A helical protein surface poses a chemical problem for any binder: its oily side chains lie among charged and polar ones, and covering the former risks stripping water from the latter without offering anything in return. The site considered here, on the flagellar biosynthesis repressor FlbT from Alphaproteobacteria, was a mixed surface of this kind. The binder was a miniprotein of 63 residues with two helices.

The target sequence, possibly a single domain of the protein, was: MALVIDLKAGERVIIGEAVVTNGAQRTTLSIEGDVPILREKDILRPEDATTPCKRLYLAVQIMYVTGKASPLHEPYFQLAREIQLAAPSTVPLILEVNRNIIAGSYYRALKAAKRLVDYEAELTGHV

The starting binder was: MSSERRREAEAMIEYLEKEMRSSKRDRRRKAEAGKLSPWQAEYFEQMLEMIEEAIERYRRELQ

This is the structural model for those sequences.
Amino acid sequence: MALVIDLKAGERVIIGEAVVTNGAQRTTLSIEGDVPILREKDILRPEDATTPCKRLYLAVQIMYVTGKASPLHEPYFQLAREIQLAAPSTVPLILEVNRNIIAGSYYRALKAAKRLVDYEAELTGHV
Amino acid sequence: MSSERRREAEAMIEYLEKEMRSSKRDRRRKAEAGKLSPWQAEYFEQMLEMIEEAIERYRRELQ
Repeated sequence: MALVIDLKAGERVIIGEAVVTNGAQRTTLSIEGDVPILREKDILRPEDATTPCKRLYLAVQIMYVTGKASPLHEPYFQLAREIQLAAPSTVPLILEVNRNIIAGSYYRALKAAKRLVDYEAELTGHV
Repeated sequence: MSSERRREAEAMIEYLEKEMRSSKRDRRRKAEAGKLSPWQAEYFEQMLEMIEEAIERYRRELQ
């Protein structure tokens, strides 16, 4: 199956473990293979992971890009526990992330982690 | 505690108890299929502990 993506000038995308930066012209890529792809808008940089949920997202992002959960297992659970203790209502989303990690469905785990980040923003926005 | 908040806590406990049973069943199926690695077993253990802690916390809110 081929995935077709359009890249803006200068846009960065992670393909596999490589960071690919587009040149000065908009271009279209057709990618064949079962490889992780992470568009620039979905990339969370370490310096931007300023909340517990964003740090959890970053851990899952690494699992997705590398295809490996085992090296991140302990830091991931420390973050998940911190989040749960602060806001028990987050547990259903954390469970969804956990189930997908166990299944090796890292893209789906990343999407669930994004929803957790969004939920965190809603909690802090209700003042 | 408001009646609405009490009902929400009770619903969350019921959901979490259902999820705990589902997770134990999934772990059992993977173990029986020979597909439960040591890191996955640790992952299930940590997840079940998180569920139990969440249930306990909601129950304390109801007391």

All structures and binding effects described here were computed, and none was observed in an experiment. A script chose the mutations, and each mutant was made from and compared with the parent, meaning the best design up to that point. The starting binder could not be placed on the target with confidence, so at first there were no dependable contacts to reason from.

The binder with E19P and Y43Q was predicted to underperform the parent. Neither molecule had a reliable binding pose, so contacts could not explain the drop. Proline lacks the backbone NH needed for helical hydrogen bonding and may have disturbed the first helix, while glutamine removed an aromatic ring from the second. The two effects could not be separated, and both mutations were discarded.

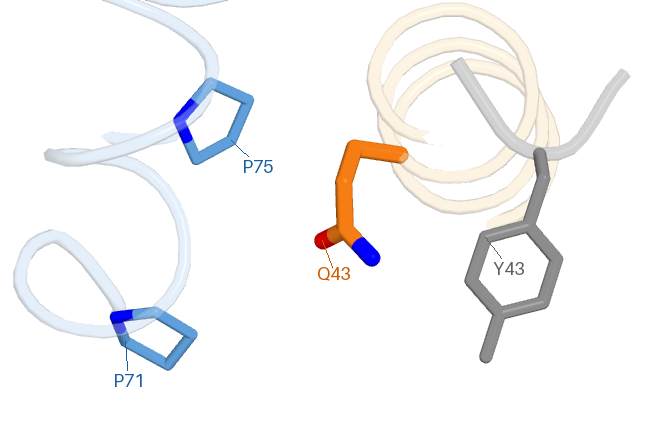
Y43Q with target Pro71 and Pro75, the old binder laid onto the new pose; in the close-ups the old side chain is gray, the new one orange and the target's residues blue. Each close-up shows one of several predicted models, with close polar atoms joined by dashes; the text goes by what most predictions agree on, which may be fewer bonds.

Predicted affinity after W39F stood about level with that of the parent. The mutation kept an aromatic ring in the second helix but made it smaller and removed the indole NH. Placement on the target remained uncertain, so the tie said little about which ring suited the site. Trp39 stayed.

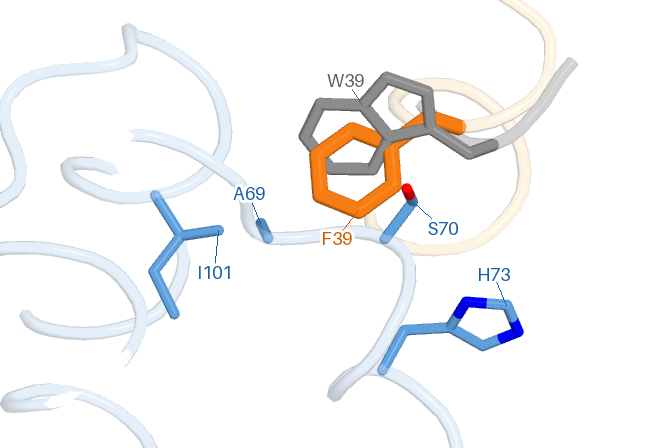
W39F with target Ala69, Ser70, His73 and Ile101.

After M12Q, the computed affinity for the target was much the same. A flexible hydrophobic side chain in the first helix had become a polar one of similar length, again without a trustworthy pose to interpret. The parent kept Met12.

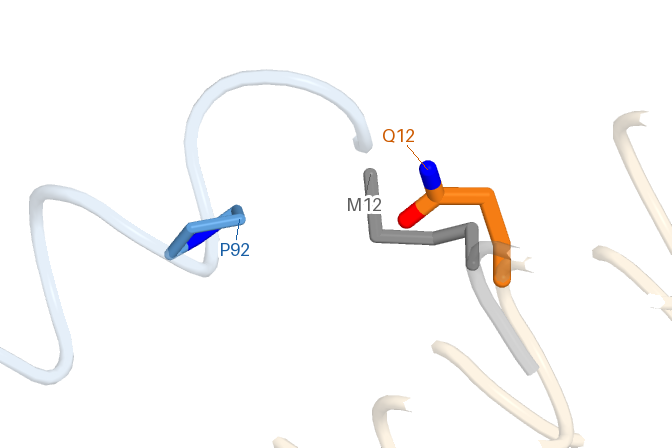
M12Q with target Pro92.

Y43V gave a binder likely on par with the parent. Here the model did yield contacts: Val43, in the second helix, rested against target Phe77 and Ile102, a reasonable pairing of nonpolar groups. This suggested that the position could face a hydrophobic patch, but the small valine brought no predicted advantage, and Tyr43 was retained.

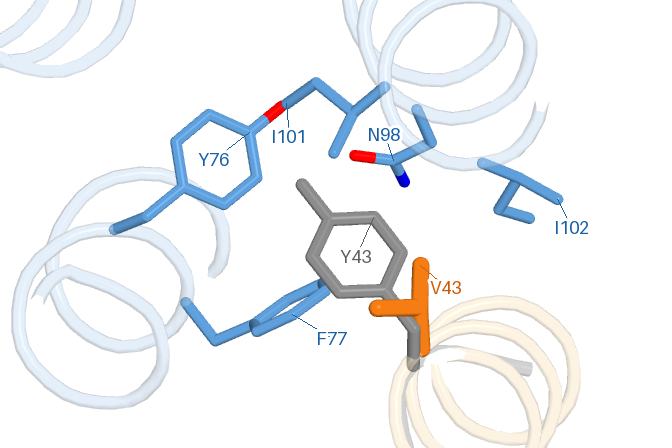
Y43V with target Tyr76, Phe77, Asn98, Ile101 and Ile102.

For the mutant with E19Q and E53L, binding to the target probably persisted unchanged. Where the parent offered no clear contacts, Gln19 of the first helix lay against target Leu95 and hydrogen-bonded to Arg99. Leu53, in the second helix, only grazed target Arg81 and Gln84, polar neighbours with little to offer a leucine. Neither mutation was carried forward.

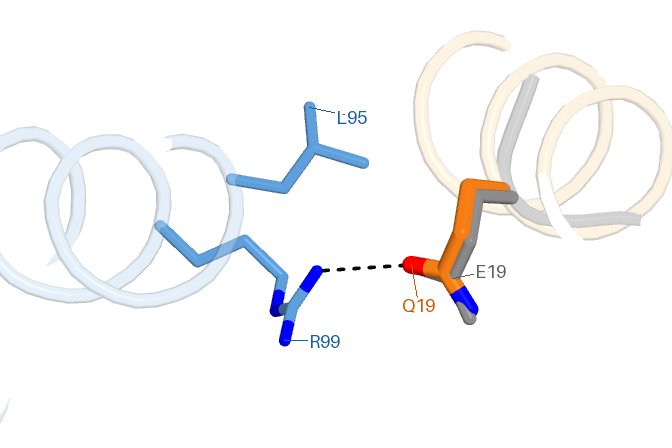
E19Q with target Leu95 and Arg99.

The binder with L16I was expected to bind less well than the parent. Neither had a settled pose, so the contacts gave no explanation. Isoleucine has the same formula as leucine but branches at the beta carbon, next to the backbone, and that shape may have fitted the first helix less comfortably. Leu16 remained.

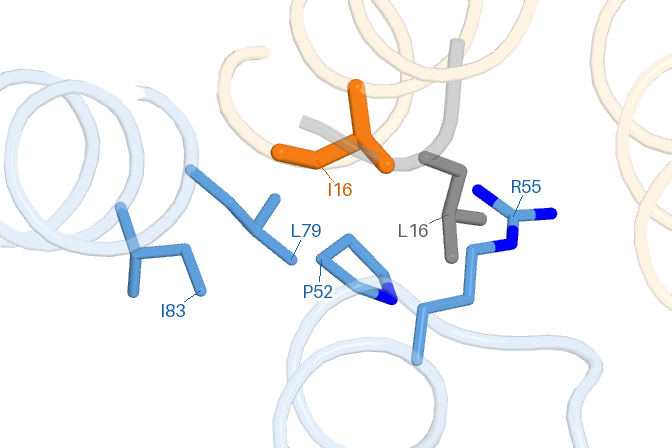
L16I with target Pro52, Arg55, Leu79 and Ile83, the old binder laid onto the new pose.

Modelled affinity after A54Q was roughly level with the parent's. Replacing a methyl group in the second helix with a longer, polar side chain left the binding mode as uncertain as before, and Ala54 was kept.

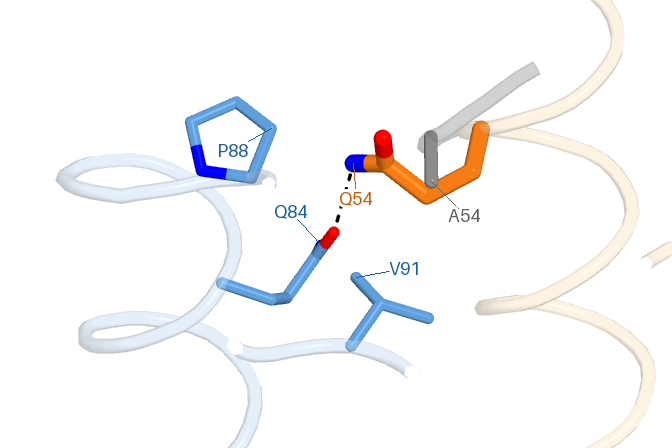
A54Q with target Gln84, Pro88 and Val91.

After F44M and E53I together, the predicted affinity was again about the same. Both new side chains lay in the second helix and reached the target only marginally, Met44 at Ile102 and Ile53 at Gln84 and Leu85. Such glancing contact would bury little hydrophobic surface, which may be why nothing was gained. The starting design remained the parent.

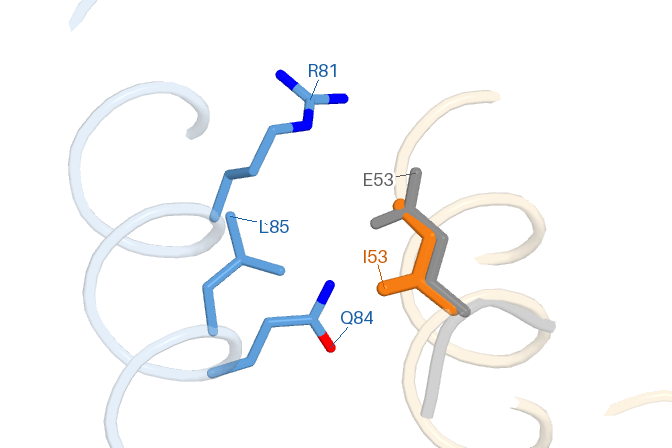
E53I with target Arg81, Gln84 and Leu85.

R57Q produced what was likely a far better binder than the parent. With Arg57 the parent had no dependable pose, whereas Gln57, toward the end of the second helix, hydrogen-bonded to target Gln84 and to the backbone of Leu85, and packed against Pro88. A neutral amide can both donate and accept hydrogen bonds, and it is less costly to remove from water than a charged group. These properties plausibly let it settle close to the target's backbone and anchor this end of the helix. This mutant became the parent.

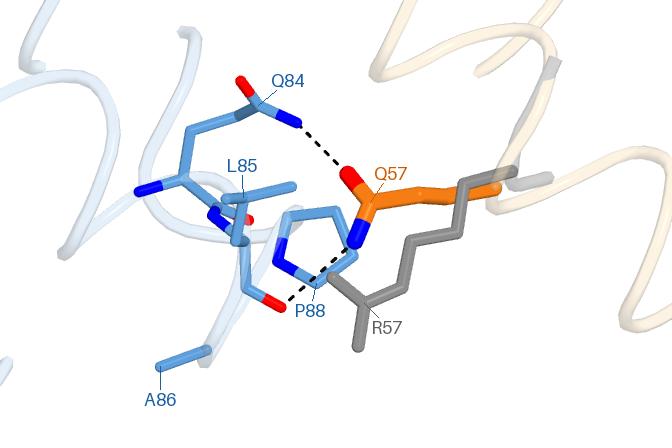
R57Q with target Gln84, Leu85, Ala86 and Pro88.

For the mutant with K30L and Q40W, binding probably deteriorated sharply. In the parent, Lys30 of the first helix leaned on target Ile102, and Gln40 of the second hydrogen-bonded to that residue's backbone. Leu30 made no lasting contact, and Trp40 traded the hydrogen bond for packing on target Ile101 and Ile102. The neighbours shifted too: binder Trp39 left those isoleucines for His73, binder Glu42 lost its hydrogen bond to His73, and binder Tyr43 gained contact with Asn98. The added ring may have displaced Trp39, although the leucine could also have contributed. Both mutations were dropped.

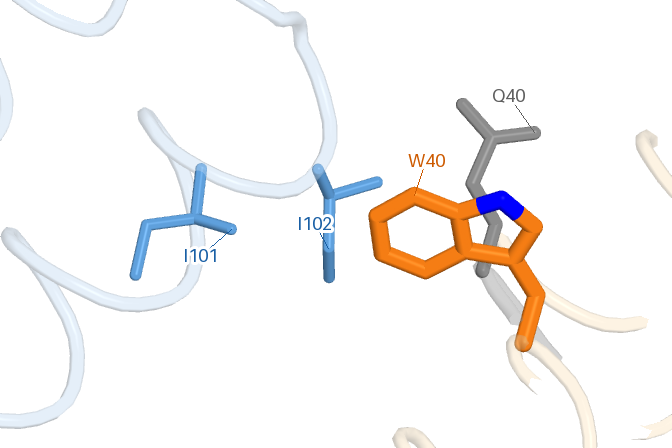
Q40W with target Ile101 and Ile102.

The binder with Q57K was predicted to fall far short of the parent. Gln57 had engaged target Gln84, Leu85 and Pro88, but with lysine the complex lost its well-defined pose. Lysine, like the original arginine, is long and positively charged, and its side chain cannot accept a hydrogen bond. Taken together, the three residues suggested that this position needed the neutral amide, and Gln57 stayed.

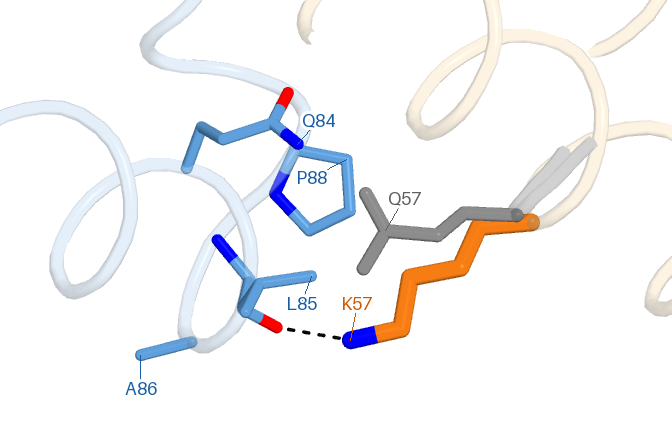
Q57K with target Gln84, Leu85, Ala86 and Pro88.

Computed affinity after Q46T stood far below that of the parent. Thr46, in the middle of the second helix, packed against target Phe77 just as Gln46 had. The losses lay elsewhere, as binder Trp39 came away from target Ile102 and binder Glu42 from Phe77. Threonine's beta branch may have changed how the helix sat against the target, though these contact changes hardly accounted for so large a drop. The mutation was discarded.

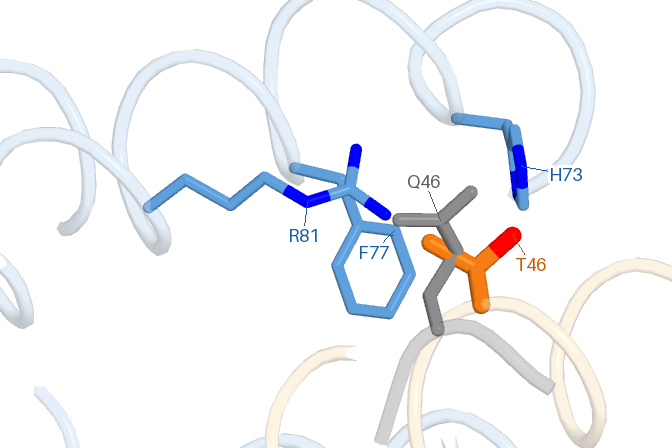
Q46T with target His73, Phe77 and Arg81.

After Q46E, the predicted affinity was essentially the same. Glutamate, unbranched at the beta carbon like glutamine, preserved the packing on target Phe77 and added a salt bridge to Arg81, while binder Glu42 lost touch with Phe77. A new salt bridge need not strengthen binding, because both charges must give up some water to form it. The parent kept Gln46.

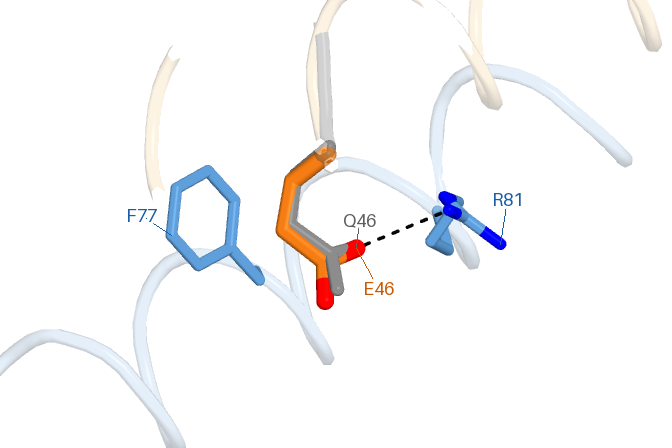
Q46E with target Phe77 and Arg81.

M47E yielded a likely better binder than the parent. Met47, in the second helix, had simply packed on target Leu95. Glu47 kept that contact, reached Phe77 and added a hydrogen bond to Asn98. Around it, binder Tyr43 came against Asn98 and Gln57 gained a hydrogen bond to the backbone of Gln84. Binder Gln40 exchanged its hydrogen bond to Ile102 for packing, and Glu42 left Phe77. Glutamate probably suited this mixed spot because its methylene groups could cover the leucine while its carboxylate found a polar partner. M47E joined R57Q in the new parent.

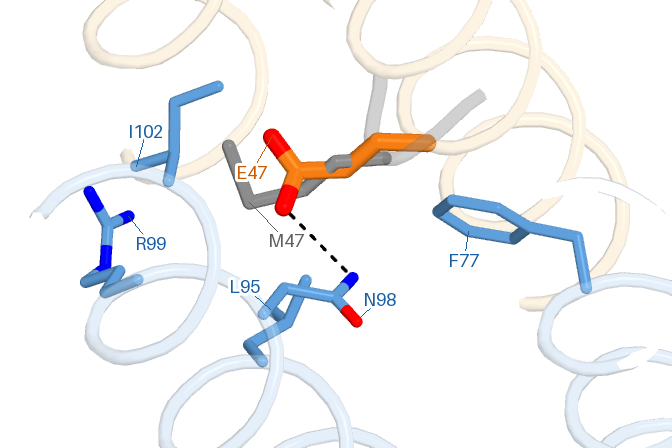
M47E with target Phe77, Leu95, Asn98, Arg99 and Ile102.

For the mutant with E45D and Q46G, binding probably improved. Position 45 had no persistent target contact as either glutamate or aspartate. In this parent, Gln46 packed on target Phe77 and hydrogen-bonded to Arg81, whereas Gly46 merely brushed Phe77. Binder Tyr43, however, moved its packing from Asn98 to Met63 and gained a hydrogen bond to the backbone of Ala69. Binder Gln40 returned from packing on Ile102 to bonding with its backbone, and Glu47 left Phe77.

Removing the side chain at 46 may have let the helix seat differently. Since glycine is also a poor helix former, the earlier result with threonine looked more like a problem of shape than of helix stability. Neither mutation was tested alone, so the gain belonged to the pair, and both were carried forward.

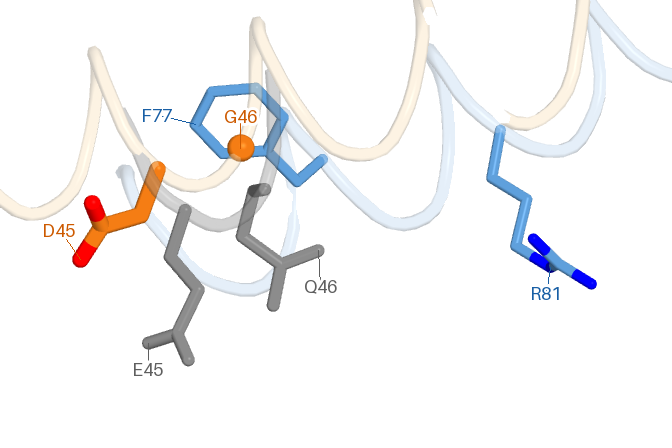
Q46G and E45D with target Phe77 and Arg81.

The binder with E47Y was expected to underperform the parent by a wide margin. By this stage Glu47 packed on target Leu95 and Arg99, hydrogen-bonded to Asn98 and formed a salt bridge with Arg99. With Tyr47, no reliable pose remained. Lost charge was probably only part of the reason, since neutral methionine had been tolerated here; the broad, rigid ring may not have fitted where slender, flexible chains did. Glu47 was retained.

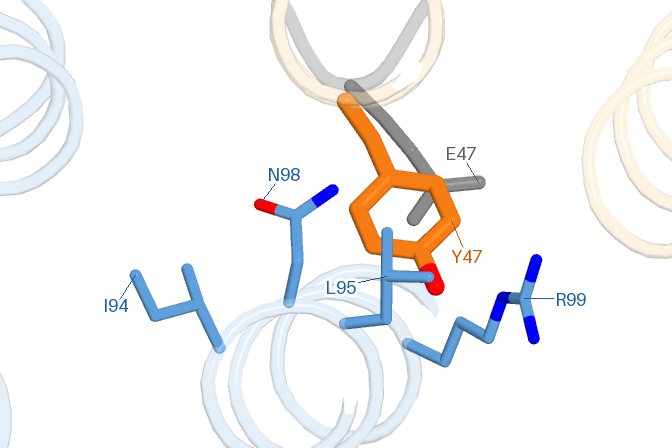
E47Y with target Ile94, Leu95, Asn98 and Arg99, the mutant laid onto the parent's pose.

Predicted affinity after F44E and A54V stood far below the parent's. In the second helix, Phe44 had packed on target Ile102, and Ala54 had lightly touched Gln84 and Val91. The mutant could no longer be placed with confidence. A carboxylate is a poor partner for isoleucine, and a branched valine may have crowded the space that alanine occupied, but either or both could have been responsible. Neither was kept.

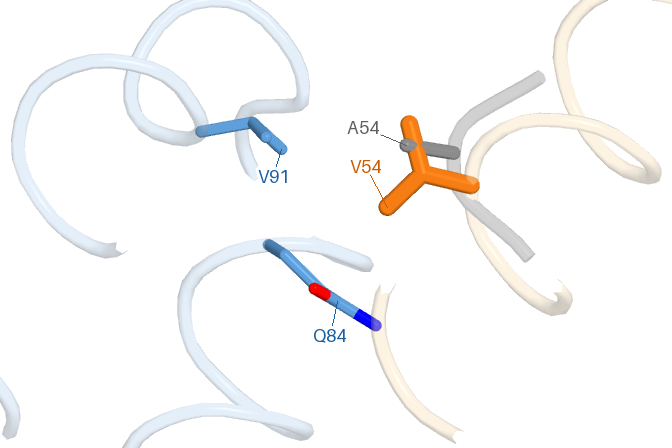
A54V with target Gln84 and Val91.

The best design overall therefore carried E45D, Q46G, M47E and R57Q. It was predicted to bind far better than the starting design, and its interface was modelled with confidence.

Its sequence was: MSSERRREAEAMIEYLEKEMRSSKRDRRRKAEAGKLSPWQAEYFDGELEMIEEAIEQYRRELQ

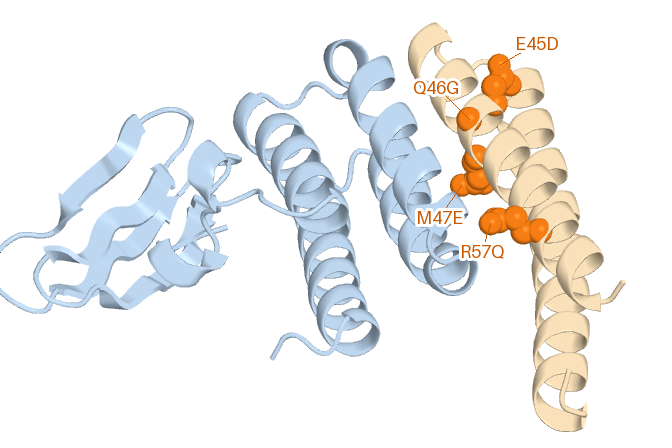
The final complex, with the target pale blue, the binder pale orange and the side chains that differ from the start as orange spheres.

The predictions favored a binder that laid its second helix along the site, with aromatic residues at one end. Trp39 covered target Ala69, Ser70, Ile101 and Ile102, and Phe44 also met Ile102. Tyr43 sat among target Met63, Ala69, His73, Tyr76, Phe77 and both isoleucines. Farther along, hydrophobic Met50 and Ile51 covered the region around target Leu95, and Tyr58 lay on Pro88. From the first helix, Met12 and Tyr15 packed on target Pro92, and Glu19 paired with Arg99, as Glu53 of the second helix did with Arg81. These roles came from the final model, and most were never tested singly in a well-defined complex.

The clearest predicted preferences were for polar side chains matched to their partners: a neutral amide at binder position 57, facing target Gln84 and the backbone of Leu85, and a flexible acid at 47, facing Leu95, Asn98 and Arg99. Glycine at 46 was favored in combination with aspartate at 45. The predictions argued against a positive charge at 57, an aromatic ring at 47 and threonine at 46, and less strongly against isoleucine at 16. They also disfavored, as pairs, E19P with Y43Q, K30L with Q40W, and F44E with A54V.